# Replacements in a minibinder against a Leptonema illini DNA polymerase beta domain

Target, a DNA polymerase beta domain protein region from Leptonema illini: MGLELTAELANICAKWQISQLSVFGSFARGQARADSDIDLLVVFAPSAQIGLLDHVRMQRDFESYFGRPVDIITQSALDRMSNSARKEDIVKHLKIIYAA

Starting minibinder, 82 residues: MFFLFRFFRSKRIRRLVRRIAEKALDLIDYLAKRRDEELAARIAEGVERAFEEIAEDGDNEELLEHLEEELDDIAEYVRRNQ

Co-folded model of the target and the binder:
Amino acid sequence: MGLELTAELANICAKWQISQLSVFGSFARGQARADSDIDLLVVFAPSAQIGLLDHVRMQRDFESYFGRPVDIITQSALDRMSNSARKEDIVKHLKIIYAA
Amino acid sequence: MFFLFRFFRSKRIRRLVRRIAEKALDLIDYLAKRRDEELAARIAEGVERAFEEIAEDGDNEELLEHLEEELDDIAEYVRRNQ
């Protein structure tokens, strides 16, 4: 995976009070196609106050940065995921690209 | 952000929520550019509250489509009366 931390990516993460940003799915497994979305897992700092509209603004920022659609889930959503096989697959292939 | 957990369960629902949120953001940005920040804030708060209420229900898709229709109606009214 050629996803490396840049100053621009770090600035987006800081803007949204993200403590950890990870890639999963096809990009983490090196199986991404030209039209693949980037699957991102976000961990927010404890003080973050992110509503749904803010979530979408955050998604726009990452899409502009990566130049392709992104699908963002939060650590809270992952923790509550009922499909344990999918949950385990995500955790197994996580690739951290930013950590505060 | 308890209500967000409900919307992240399927990619189809996330895309529907994204579409509705995009329309809301476009309207909010339109009003902010015209210095109607109070109405923009009211719409933002109302949409967030509606998402929270829908997430607490069990049938998200039909309620989300209804929210989209209401938002479209509000946007039409606002733009026509600006």

The site centred on a target helix bearing hydrophobic L52, L53 and V56 and charged R57, R60 and E63. Nearby lay the target's I50–G51 loop, I72–T74 strand and a second helix with S76, A77 and R80. The binder faced this surface with its first three helices.

All structures and binding outcomes here were computed, not measured. Each step was compared with the parent sequence, the best design up to that point.

## 1. V17A + L25Y

This pair gave a large predicted loss, and no reliable complex was modelled. Binder V17 had touched target L52, while L25 lay among target L53, V56, R57 and R60. Alanine may have left a gap, or tyrosine may have crowded its neighbours.

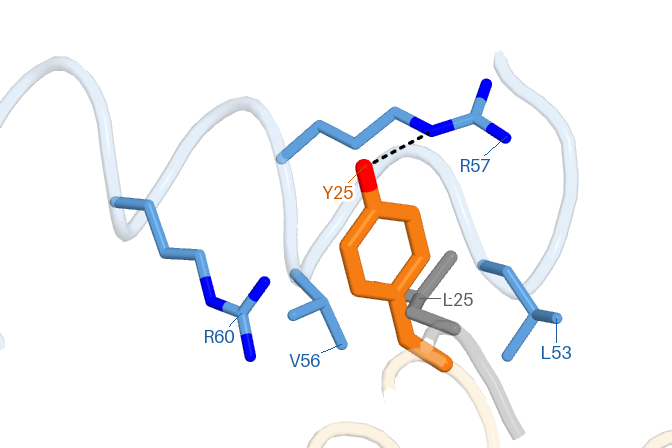
L25Y beside target L53, V56, R57 and R60, with the old side chain gray, the new one orange and target residues blue. Each close-up shows one of several predicted models, with close polar atoms joined by dashes; the text follows the consensus of the predictions, so the two can differ.

## 2. R14Q + E22Q + L25D

The variant ranked far lower, with no convincing binding arrangement. Glutamine removed the charges behind the salt bridges from binder R14 to target D71 and from E22 to target R60. Aspartate also put a charge where L25 had met hydrophobic surface. Any of these could have contributed.

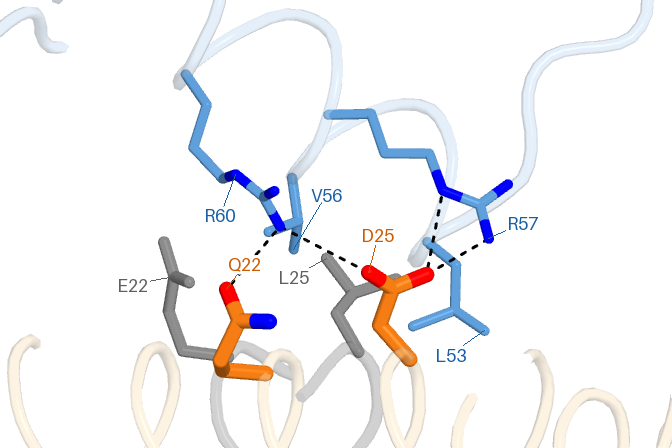
L25D and E22Q with target L53, V56, R57 and R60.

## 3. R15H + R18T

A large predicted loss followed, and the binder's placement became uncertain. Binder R15 had no lasting target contact, but R18 lay against target V56 and Q59 and formed a salt bridge with E63. Short, neutral threonine could hardly do both jobs, making it the likelier cause.

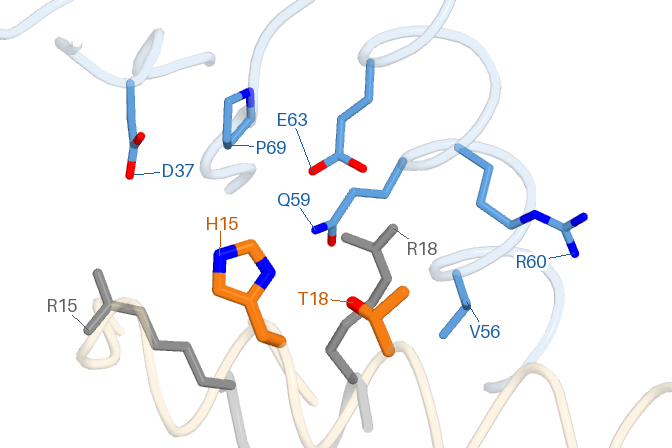
R18T and R15H with target V56, Q59, R60 and E63.

## 4. F2Q + R18T + A21L

These replacements ranked far below the parent sequence and yielded no dependable complex. Binder F2 had only grazed target R80. R18T again removed the charge facing target E63, and leucine added bulk where binder A21 already met target V56, possibly pushing the helices apart.

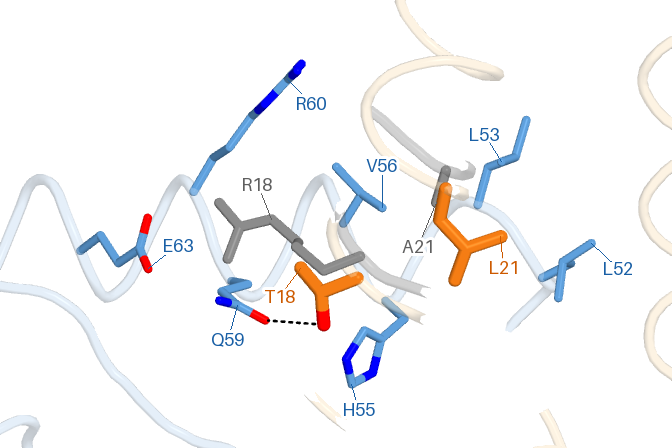
A21L and R18T near target L52, L53, V56, Q59 and E63.

## 5. R18H + L25V

The predicted loss was large, and the binder found no well-defined position. Histidine is shorter than arginine and mostly neutral, a poor partner for target E63. Valine had less reach than binder L25 toward target L53, V56, R57 and R60, so both replacements were suspects.

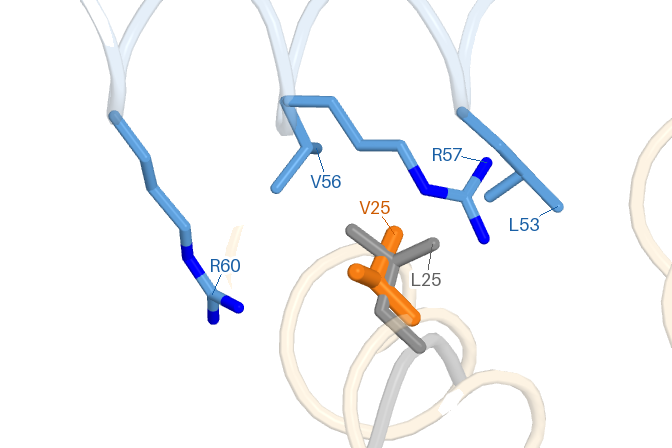
L25V with target L53, V56, R57 and R60.

## 6. V17L + E22D + L25I

This set gave a predicted gain and became the parent sequence. Binder D22 kept the salt bridge to target R60, and I25 still covered target V56, R57 and R60, though not L53. L17 lacked the contact V17 had made with target L52.

The binder also shifted. Its F2 reached target L52 and H55, R6 took over target D71 from R14, F3 left target L52, and R18 left target Q59. Keeping an acid at 22 and a leucine-sized group at 25 probably preserved the central fit, but no single replacement could be credited.

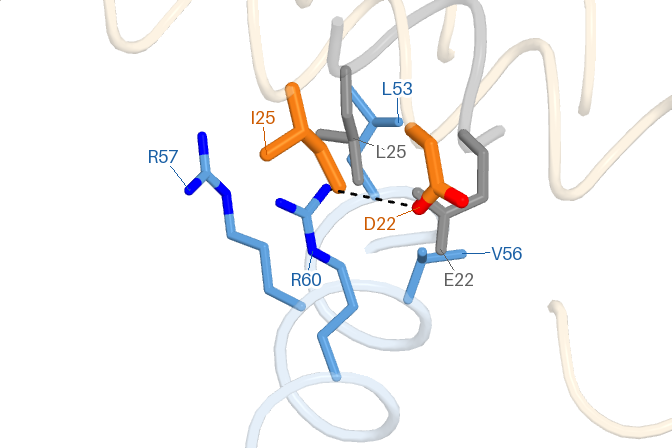
L25I and E22D with target L53, V56, R57 and R60.

## 7. F3M + L4I + D22N

The design ranked far lower and could not be placed reliably. Binder F3 had rested on target T74, A77 and R80, while L4 only brushed A77. Asparagine kept the size of D22 but not the charge that paired with target R60. As in step 2, neutralizing this position accompanied a loss, although the helix 1 replacements may also have mattered.

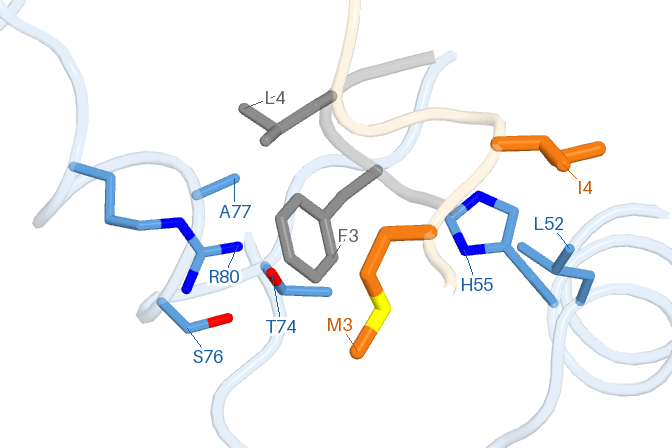
F3M and L4I, laid onto the earlier design's pose, near target T74, A77 and R80.

## 8. M1S + F3D

The pair ranked higher and was carried forward. Binder S1 gave up methionine's light contact with target L52 and R80. D3 only skimmed target A77, where phenylalanine had covered T74, A77 and R80.

As the binder moved, L4 reached target H55, while F2 left H55, R6 lost target D71 and F7 left target I73. These contacts did not explain the gain, but an aromatic ring at position 3 was evidently dispensable.

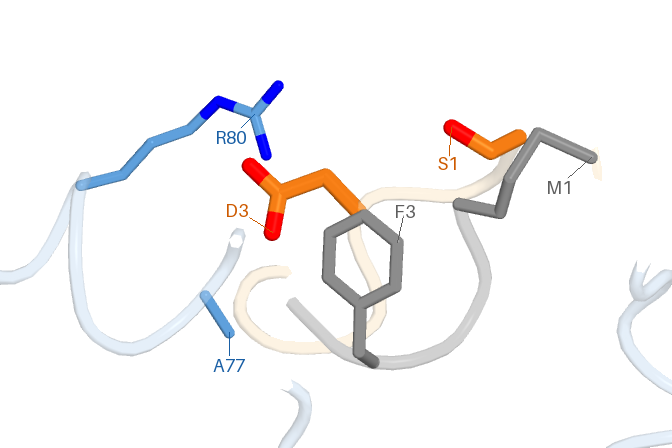
F3D and M1S near target A77 and R80, with the old binder laid onto the new pose.

## 9. F7W + R18K + A24K

The outcome was a large predicted loss, without a trustworthy complex. Binder F7 had no persistent target contact by then, and A24 only just reached target L53, so larger side chains may have been obstructive. Lysine kept the charge of R18, but perhaps lacked the reach and geometry to pair with target E63.

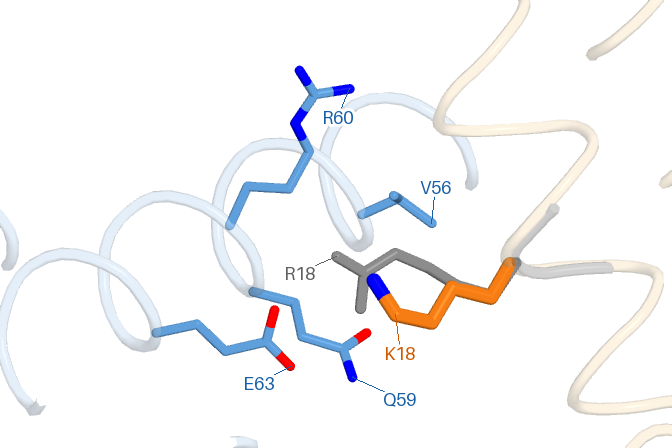
R18K, laid onto the earlier design's pose, with target V56, Q59, R60 and E63.

## 10. F2S + R6N

These replacements produced a predicted gain and the next parent sequence. Binder F2 had leaned on target G51 and L52. S2 instead settled against target I50, with a backbone-to-backbone hydrogen bond, and also hydrogen-bonded to target H55.

Binder R6 had been without a stable partner, whereas N6 hydrogen-bonded to the backbone of target I72 and T74 and touched A77. The backbone of D22 also gained a hydrogen bond to target R60. Short polar side chains probably let helix 1 approach the target's exposed backbone, though the two were not tested separately.

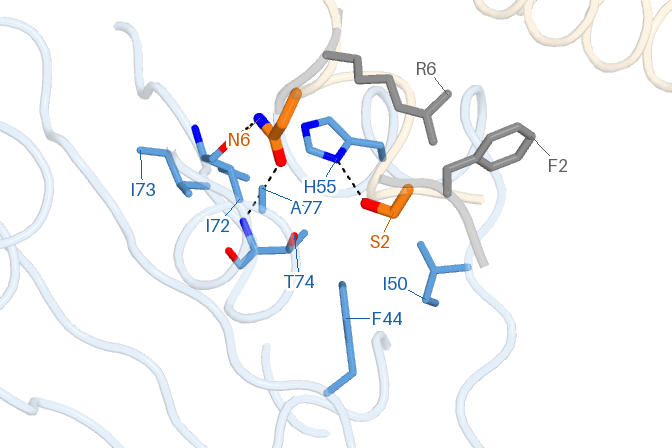
F2S and R6N with target I50, H55, I72, T74 and A77, the old binder laid onto the new pose.

## 11. R35G + E48N

The ranking was essentially unchanged, so the parent sequence stayed. Binder position 35 made no regular target contact in either form. E48 had lain along target G51, L52 and L53, hydrogen-bonding to the backbone of both leucines. N48 held only L53, and D22 lost its backbone bond to target R60. A neutral hydrogen-bonding group apparently sufficed at 48.

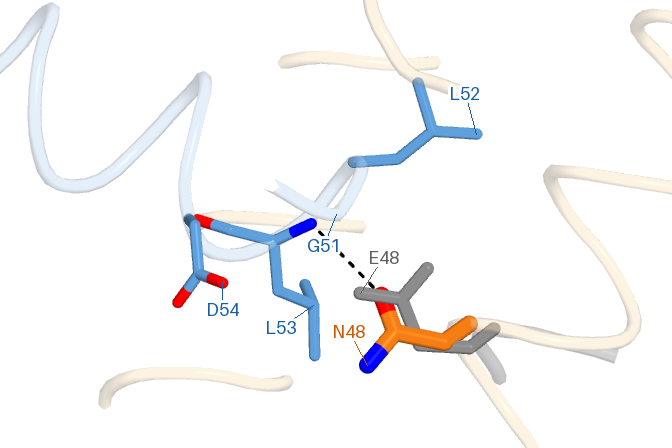
E48N with target G51, L52, L53 and D54.

## 12. E69R + Y77D

There was no clear predicted gain or loss, and neither replacement was kept. Both lay on binder helix 4 and did not engage the target before or after, which probably explains why such different chemistry was tolerated.

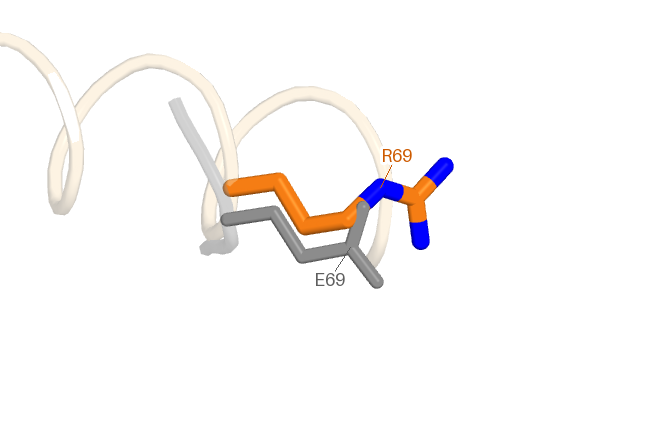
E69R, with no target residue close enough to draw.

## 13. F5W + R18K + F51Y

This combination ranked lower. Binder W5 kept phenylalanine's contacts with target H55 and V56, adding L52 and a hydrogen bond to H55. Y51 stayed on target L52, which A21 now touched too.

However, binder K18 lay against target V56 and Q59 without the salt bridge to E63, and S2 lost its backbone bond to target I50. Those losses may have outweighed both the added contacts and the relief of separating R18 from the like-charged target R60.

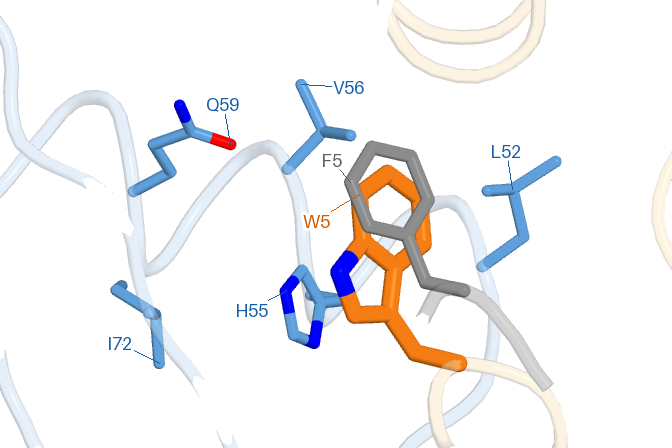
F5W with target L52, H55, V56, Q59 and I72.

## 14. L4A + D29I

A large predicted loss resulted. Binder A4 still touched target L52, though with less hydrophobic surface than leucine offered. I29 made no lasting target contact, where aspartate had formed a salt bridge with target R57. That missing charge pair was the most visible change, but the smaller residue at 4 could have shared the blame.

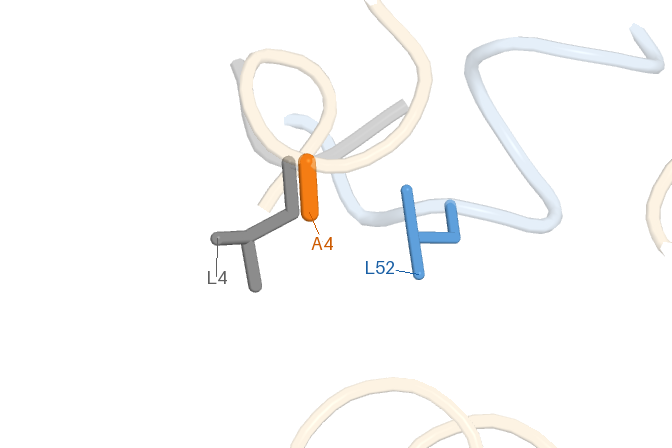
L4A beside target L52.

## 15. I13S + R14K + D73A

The variant ranked about level with the parent sequence and was not adopted. None of these binder positions engaged the target consistently, before or after. R14 had given up target D71 in step 6, so it had no salt bridge left to lose.

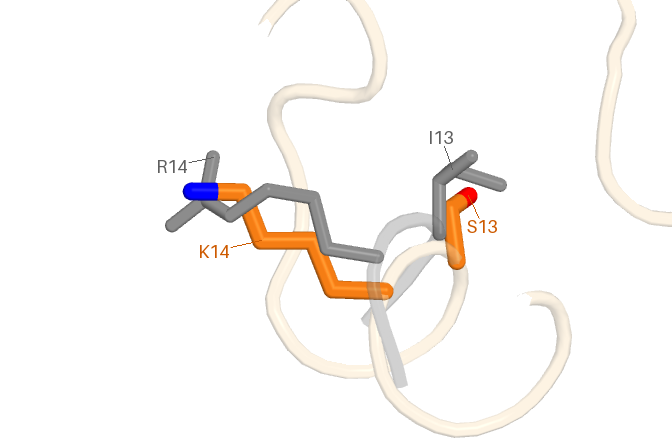
R14K and I13S, with no target residue near enough to show.

## 16. A21Q + E48K

The pair ranked far lower, leaving no credible complex. Glutamine may have been too large where binder A21 met target V56, like leucine in step 4. Lysine at 48 cannot accept hydrogen bonds from the backbone NH groups of target L52 and L53, as glutamate and asparagine can. Either change could have disrupted the fit.

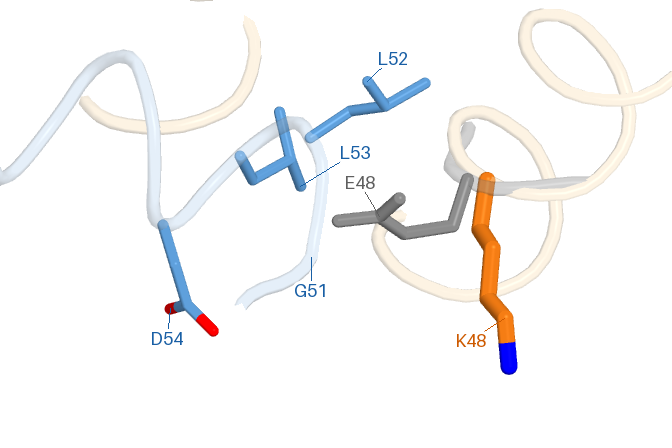
E48K, laid onto the earlier design's pose, with target G51, L52, L53 and D54.

## The resulting design

The best design came from step 10 and carried M1S + F2S + F3D + R6N + V17L + E22D + L25I. It ranked far higher than the start, with a confidently predicted interface.

Final sequence: SSDLFNFFRSKRIRRLLRRIADKAIDLIDYLAKRRDEELAARIAEGVERAFEEIAEDGDNEELLEHLEEELDDIAEYVRRNQ

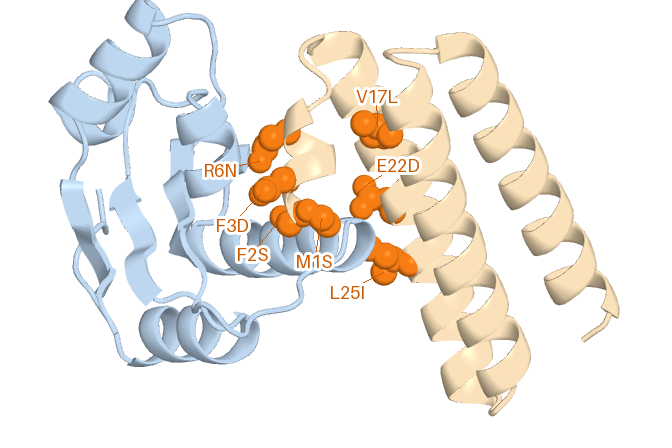
The whole final complex, with the target pale blue, the binder pale orange and side chains that differ from the start as orange spheres.

## What this target wants from a binder

Because replacements came in groups, the preferences at individual positions are inferences.

On binder helix 1, the predictions favored short polar residues: S2 at target I50 and H55, D3 hydrogen-bonding to target T74 and S76, and N6 at the target's I72–T74 backbone. Beside them, hydrophobic L4 and F5 covered target L52, H55 and V56.

On helix 2, they favored a small A21 against target V56 and a medium-sized aliphatic residue such as isoleucine at 25. Complementary charges surrounded these: binder R18 for target E63, D22 and D26 for target R60, and D29 for target R57. On helix 3, binder V47 and F51 covered target L53 and L52, while position 48 suited a hydrogen-bond acceptor for the target backbone.

The predictions argued against replacing R18, even with lysine, enlarging A21, removing the acids at 22 or 29, or putting lysine at 48. Tyrosine, aspartate and valine at 25 also appeared only in lower-ranked designs. The replacements tried on helix 4, away from the target, made little predicted difference.